Antibody Fv variants against microsporidian Sm protein B

The target is Sm protein B from Microsporidia: MGSNLTKYIDYRVKVRMRDGRWMEGTMLAVDEDVNVVLDDCEEFRKAKRSRESRRRVLGLVVVRGDFVVDVEIVSKPDS

The starting Fv: VH: QVQLVQSGAEVKKPGASVKVSCKASGYTFTDYAIHWVRQAPGQGLEWMGRINPENGVTKYAPRLQDRVTMTRDTSTSTVYMELSSLRSEDTAVYYCARAEFTSFDYWGQGTTVTVSS VL: DVVMTQSPLSLPVTLGQPASISCKSSQSDSLSNGDIYFNWFQQRPGQSPRRLIYETSKRASGVPDRFSGSGSGTDFTLKISRVEAEDVGVYYCMQLVQALYTFGQGTRLEIK

This is the structural model for those sequences.
């Protein structure tokens, strides 16, 4: 992933957060501190009594870089 | 120092197309998206769309989607905006702007496009 | 569609007096960090727009500290503590909403 995520604007990304949640969405913006704007965002969290993750639809979300563990590229944007 | 230098003014007839260039310098061209914003005479600012210069991926304002095309040439650090099927209401100053996060930190000088019969 | 409504549209101000410009988004954002999407631009007569305020309250480089931004949710304000002659121009708010960049209609500031 290197030091520059702006190359992946409009990609679908997975953002893993320090509190154990992760989010998947279309990355609309990112800065050098890895503050990220996600569109069509879904939030996932591990359920206490199940192997399945719990899912919430959030829409447009900002994730503060202080809470980001990593950003994984999921898929290329639609042309 | 960051600069965005745009091509010169254009006069066009209705139905024609116009292609405006925006040459970037002073930074790594592929690291920042370039947006286009236009301003009709006496009017406010209207966002037209953006291009990611790394991969050429675009997003356009829905109102213009069927008439606007944005491209780039990484070898010359230049972005192009082409607007087709011109109408008199397309008369405007066209600006390119560099994205920084959720904002635009540098703007080109503007290109006046006049569409008249 | 999201609409950004500025008030007032025309703002005559006496030199040295304060000015305040309001911007209201038609789209309610339930996330408090949505303020990070909010911007103000200044366009002096005959010039390109320039960035004034980003992320609601952060001043762009070279912007005097008499300019300040504030707000949350759908209601945002640009303030000029003491208007100077060089402040004449049109002020635009802008927000990234629904993956689109939407500008307010502009507020024309003039010295009376």
């Amino acid at each position: 992933m290197g030091s520059n995520l702006t190359k992946y604007i409009d990609y679908r990304v997975k953002v893993r957060m320090r509190d154990g949640r992760w989010m998947e969405g279309t990355m609309l913006a990112v800065d050098e501190d890895v503050n990220v704007v996600l569109d069509d965002c879904e939030e996932f969290r591990k359920a206490k009594r199940s192997r399945e993750s719990r899912r919430r639809v959030l829409g447009l979300v900002v994730v503060r870089g202080d809470f980001v563990v990593d950003v994984e590229i999921v898929s290329k944007p639609d042309s | 120092q960051v600069q965005l230098v745009q091509s010169g003014a254009e006069v066009k007839k209705p139905g024609a197309s116009v292609k405006v260039s925006c040459k970037a310098s002073g930074y790594t061209f592929t690291d920042y998206a370039i947006h286009w914003v236009r301003q009709a005479p006496g009017q406010g600012l209207e966002w037209m769309g953006r291009i990611n210069p790394e991969n050429g991926v675009t997003k356009y304002a829905p109102r213009l989607q069927d008439r606007v095309t944005m491209t780039r040439d990484t070898s010359t650090s230049t972005v192009y905006m082409e607007l087709s099927s011109l109408r008199s209401e397309d008369t405007a100053v066209y600006y390119c702007a560099r994205a920084e996060f959720t904002s635009f930190d540098y703007w080109g000088q503007g290109t006046t496009v006049t569409v008249s019969s | 569609d999201v609409v950004m409504t500025q008030s007032p549209l025309s703002l005559p101000v006496t030199l040295g007096q304060p000015a305040s410009i309001s911007c209201k988004s038609s789209q309610s954002d339930s996330l408090s960090n949505g303020d990070i999407y909010f911007n103000w631009f200044q366009q002096r007569p005959g010039q390109s727009p320039r960035r004034l305020i980003y992320e609601t309250s952060k001043r762009a480089s070279g912007v005097p500290d008499r300019f300040s931004g504030s707000g949350s949710g759908t209601d945002f304000t640009l303030k000029i503590s003491r208007v100077e002659a060089e402040d004449v121009g049109v002020y635009y708010c802008m927000q990234l909403v629904q993956a689109l960049y939407t500008f307010g209609q502009g507020t024309r500031l003039e010295i009376k």

The site lies mostly on the target's strands, where hydrophobic L28, A29, V30, V37, L60, V61 and V62 sit among acidic D10, D31 and D39. Target T6 and K7 in a helix and I9, R64 and P77 in loops also take part. Numbering is sequential along each chain, and binder residues are marked VH or VL. All structures and binding effects here come from computation, and none has been measured. Each mutant is built on and compared with the current lead, initially the starting Fv.

VH D31S shortens a CDR-H1 aspartate that hydrogen bonds to target N4 and makes a backbone hydrogen bond with target T6. Computed binding stays about level, and the replacement is not kept. Serine retains only the T6 bond, suggesting that the N4 bond is worth little.

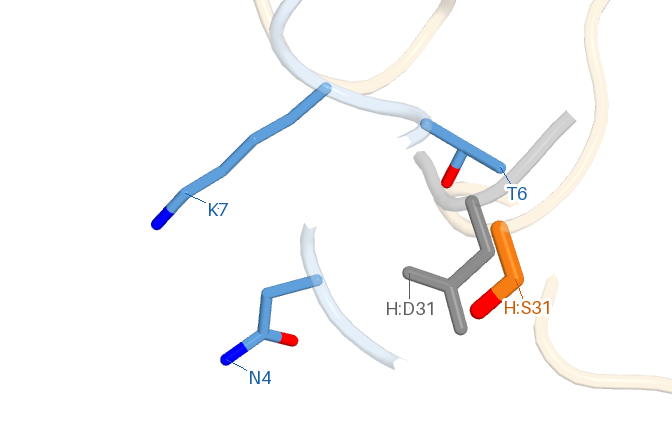
VH D31S near target N4, T6 and K7, with the old side chain gray, the new one orange and target residues blue. Here and below, any dashes link polar atoms that lie close in one sampled model; the discussion ignores those that don't recur across predictions.

VH V57L/VL A99I enlarges a CDR-H2 valine resting on target D10 and P77 and a CDR-L3 alanine grazing target L28 and D39. The calculation has no real preference, so the current lead stays. Leucine keeps only P77, while isoleucine settles against L28 and D39. Elsewhere, VH N55 bonds to the target K7 backbone and VL N33 meets target R64. New contacts need not add up to a gain.

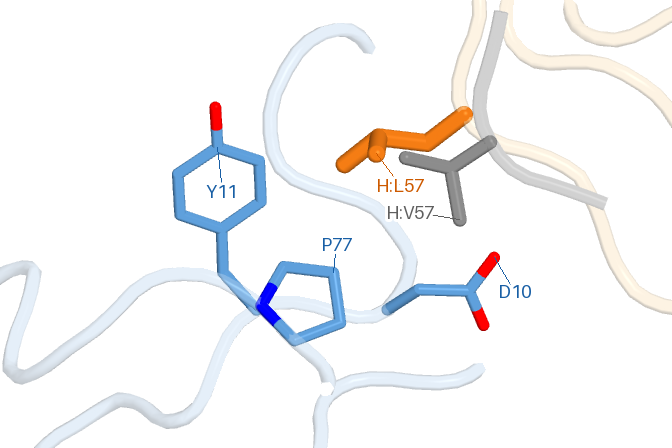
VH V57L with target D10, Y11 and P77.

VL Q98V puts valine in place of a CDR-L3 glutamine that brushes target L60. By the model, this mutant is about as likely to bind, and it is set aside. Valine touches L60 just as lightly, so the glutamine amide seems dispensable.

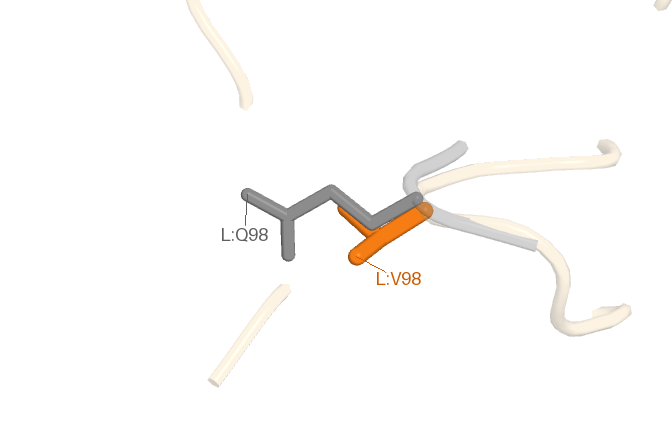
VL Q98V, with no target residue near enough to draw.

VL L96D/Y101F alters two CDR-L3 residues, the leucine in faint contact with target V37 and the tyrosine with target L28. Computed binding goes down. No reliable placement on the target emerges. A carboxylate near hydrophobic side chains may be costly, but its effect cannot be separated from losing the tyrosine hydroxyl.

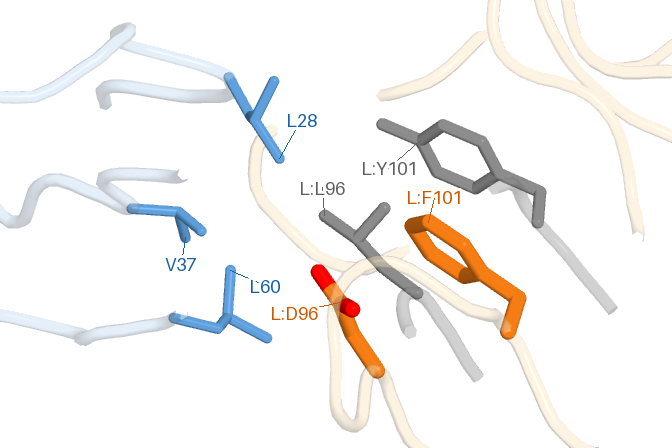
VL L96D/Y101F with target L28, V37 and L60.

VH D31T tries a branched alcohol at the aspartate bonded to target N4 and T6. Computed binding is essentially unchanged, and aspartate stays. Like serine, threonine holds only the backbone bond with T6, which apparently tolerates several side chains.

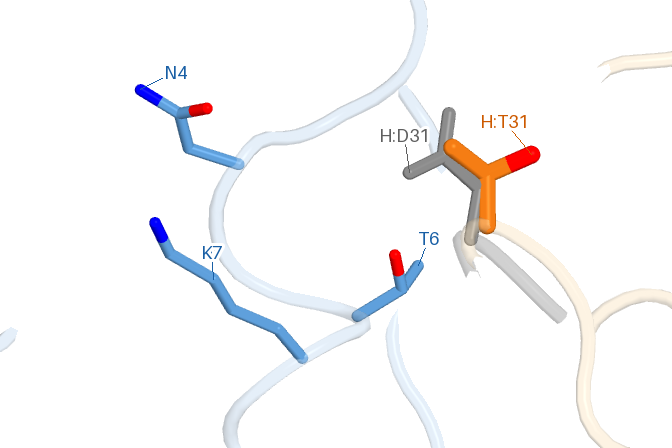
VH D31T beside target N4, T6 and K7.

VL I36N/Q98W makes polar a CDR-L1 isoleucine lying against target V62, and puts a large ring at the glutamine skimming target L60. The calculation disfavors the pair. The modelled complex is too uncertain to read contacts from. Since valine is tolerated at VL 98, tryptophan may be too bulky, though the asparagine could also be responsible.

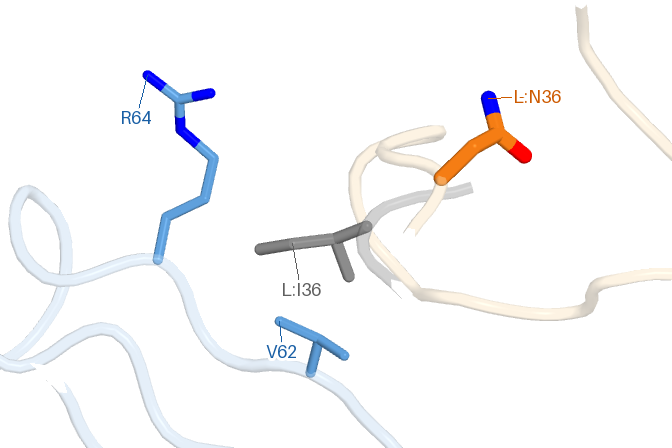
VL I36N with target V62 and R64.

VH R50W replaces the CDR-H2 arginine that forms a salt bridge with target D10. The model rates this mutant less likely to bind and cannot position it with confidence. Tryptophan has no positive charge to offer D10, so the missing ion pair is the likely cause.

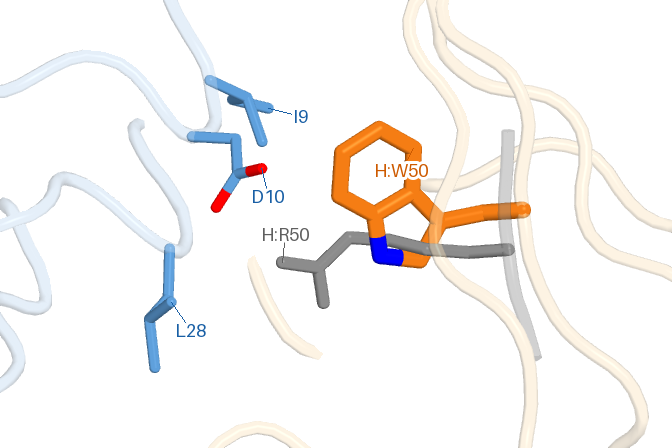
VH R50W near target I9, D10 and L28.

VH F101T/VL N33F removes one aromatic ring and adds another. The CDR-H3 phenylalanine lies across target A29, V30, D31, N35 and V37, while the CDR-L1 asparagine has no consistent partner. Computed binding falls sharply, leaving no dependable bound structure. Threonine probably cannot cover the ring's patch, although this pair does not isolate that effect.

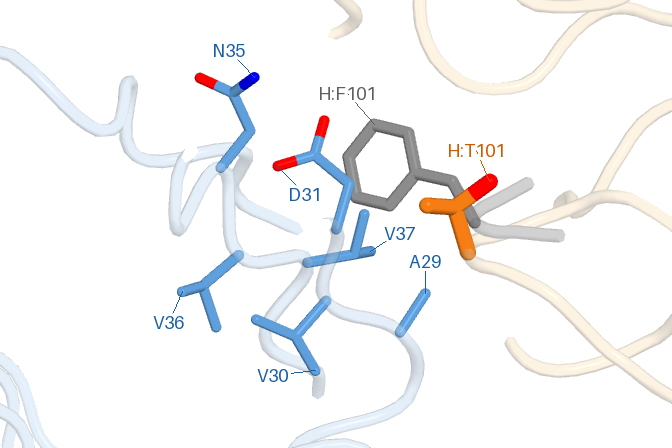
VH F101T with target A29, V30, D31, N35 and V37.

VH F101I changes that phenylalanine alone, offering the same target patch an aliphatic side chain. It is strongly disfavored by the calculation. The binding geometry is unresolved, but hydrophobicity alone appears insufficient: a broad, flat ring can presumably lie along these strands as a branched chain cannot.

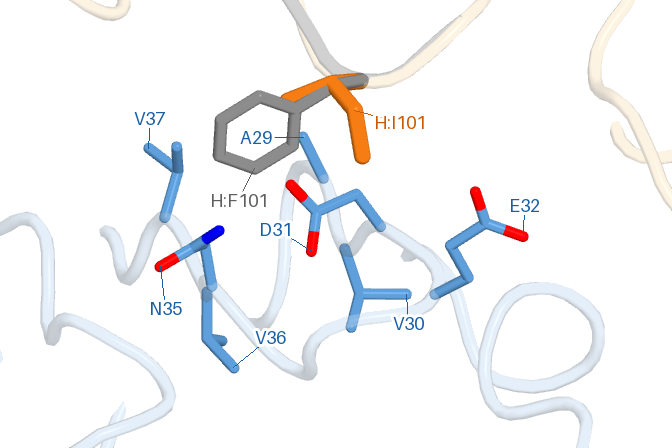
VH F101I laid onto the earlier design's pose, with target A29 to E32 and N35 to V37.

VL I36E puts an acid at the CDR-L1 isoleucine that leans on target V62. Computed binding goes up, and this mutant becomes the current lead. Glutamate has no persistent target contact, so the contacts do not explain the gain. Longer-range attraction to target R64 is one possibility.

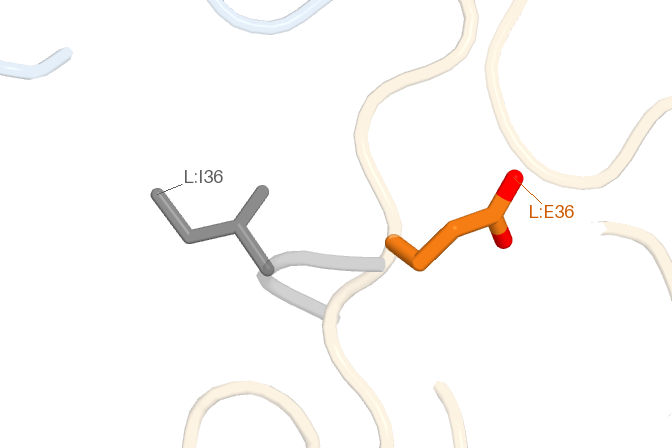
VL I36E, with the old binder laid onto the new pose and no target residue close enough to draw.

VL L96E, with VL E36 now in place, charges the CDR-L3 leucine that lightly touches target V37 and L60. By the model, binding becomes far less likely, and no trustworthy complex forms. Together with the aspartate mutant, this suggests that an acid here gives up water without finding a compensating partner.

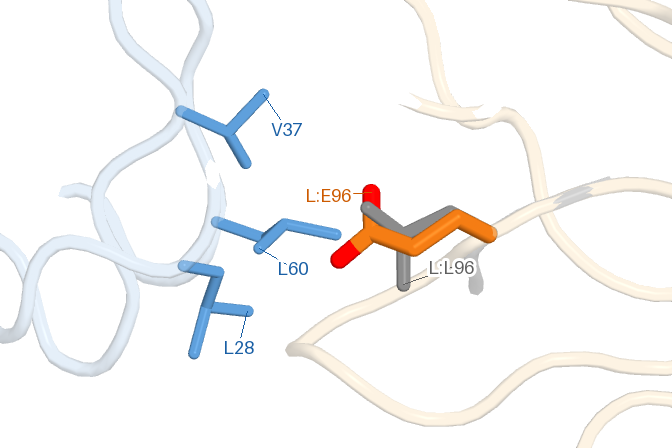
VL L96E laid onto the earlier design's pose, with target L28, V37 and L60.

VH V57W/F101N enlarges the valine on target D10 and P77 and puts a small amide at the phenylalanine covering target A29 to D31 and N35 to V37. Computed binding drops steeply. New contacts cannot be assigned. Losing the phenylalanine could account for the result, but the tryptophan may contribute.

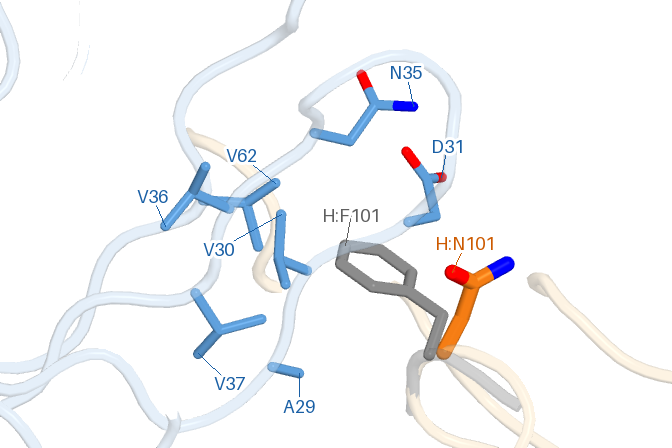
VH F101N laid onto the earlier design's pose, with target A29 to D31, N35 to V37 and V62.

VH D31F/F101H replaces the CDR-H1 aspartate, which in the current lead only grazes target N4 and T6, and tries histidine over the strand patch around target V30 and V37. The calculation heavily disfavors this mutant and gives it no settled orientation. Histidine is aromatic but may be too small and polar, though the CDR-H1 replacement clouds that reading.

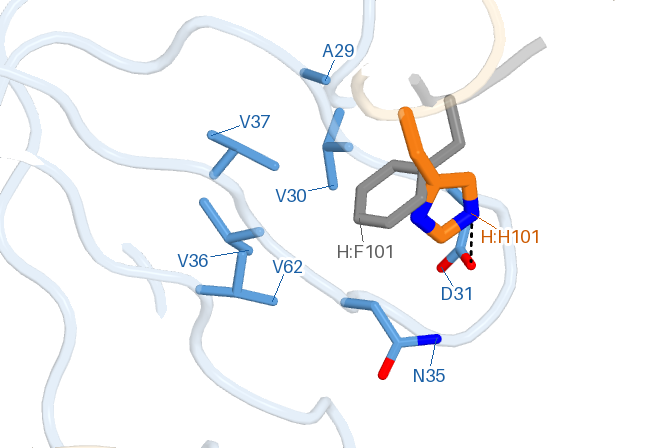
VH F101H with target A29 to D31, N35 to V37 and V62.

VL Q98F places a ring at the glutamine on the edge of target L60. Computed binding goes down, and the bound arrangement is uncertain. With valine tolerated and the tryptophan-containing pair disfavored, this position probably has little room for large aromatics.

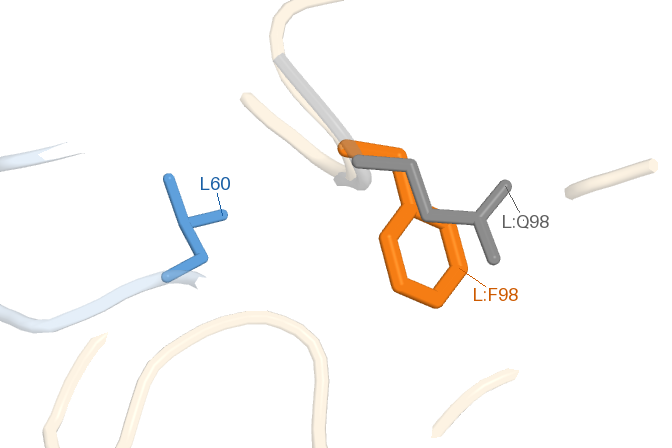
VL Q98F beside target L60.

VL Y37V shrinks a CDR-L1 tyrosine that sits against target V62. The model finds binding about equally likely, so tyrosine stays. The valine only just reaches target V37 and V62, while VL S30 gains a backbone-to-backbone hydrogen bond with target L60, perhaps offsetting the lost packing.

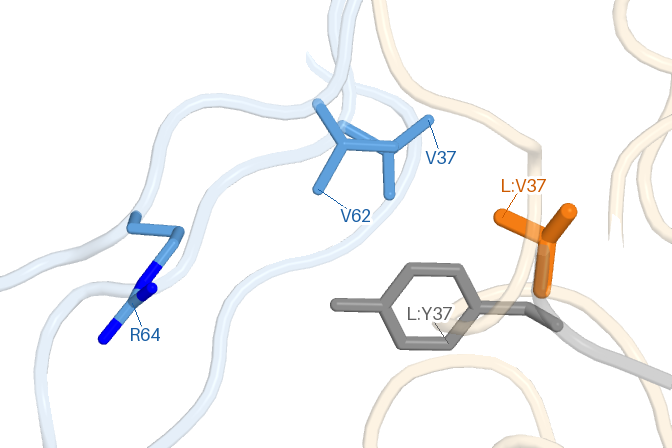
VL Y37V with target V37, V62 and R64.

VH A33I/T102L enlarges a CDR-H1 alanine with no regular target contact and a CDR-H3 threonine that brushes target V37. Computed binding goes up greatly, making this the current lead. Isoleucine now presses against target I9 and leucine against target V37. Both plausibly fill gaps and bury hydrophobic surface, but neither can be credited separately.

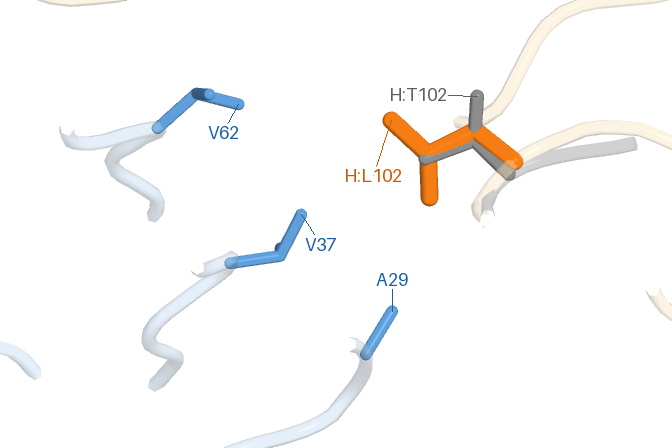
VH T102L with target A29, V37 and V62.

The best design overall carries VH A33I/T102L and VL I36E, and the calculation strongly favors it over the start: VH: QVQLVQSGAEVKKPGASVKVSCKASGYTFTDYIIHWVRQAPGQGLEWMGRINPENGVTKYAPRLQDRVTMTRDTSTSTVYMELSSLRSEDTAVYYCARAEFLSFDYWGQGTTVTVSS VL: DVVMTQSPLSLPVTLGQPASISCKSSQSDSLSNGDEYFNWFQQRPGQSPRRLIYETSKRASGVPDRFSGSGSGTDFTLKISRVEAEDVGVYYCMQLVQALYTFGQGTRLEIK

Its interface is confidently predicted. Alongside the hydrophobic contacts, VH N52 and N55 hydrogen bond to the target I9 backbone, VL S32 bonds to the target V62 backbone, and VL D35 forms a salt bridge with target R64. VL E55 remains near the like charge of target D31, a possible repulsion that no mutant tests.

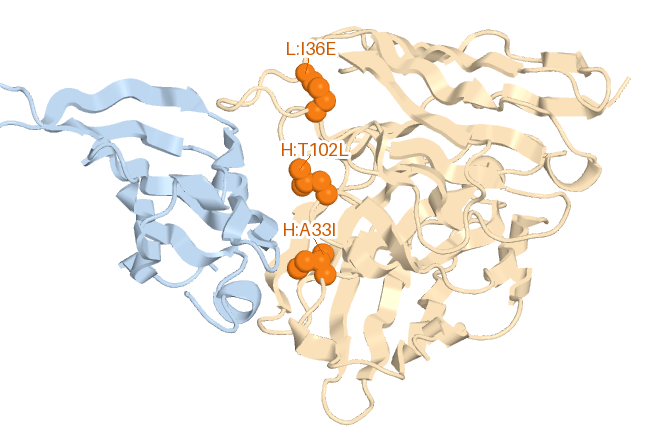
The whole final complex, with the target pale blue, the binder pale orange and side chains that differ from the start as orange spheres.

Against this target, the predictions favor a well-filled hydrophobic center with complementary charges around it. That means phenylalanine at VH 101 over target A29, V30, D31, N35 and V37, supported by isoleucine at VH 33 and leucine at VH 102 as a pair reaching target I9 and V37. They also favor arginine at VH 50 opposite target D10, and glutamate over isoleucine at VL 36. VH 31 accepts small polar residues, and VL 37 and VL 98 accept valine. The replacements to avoid, by the model, are smaller or more polar residues at VH 101, acids at VL 96, large aromatics at VL 98 and tryptophan at VH 50.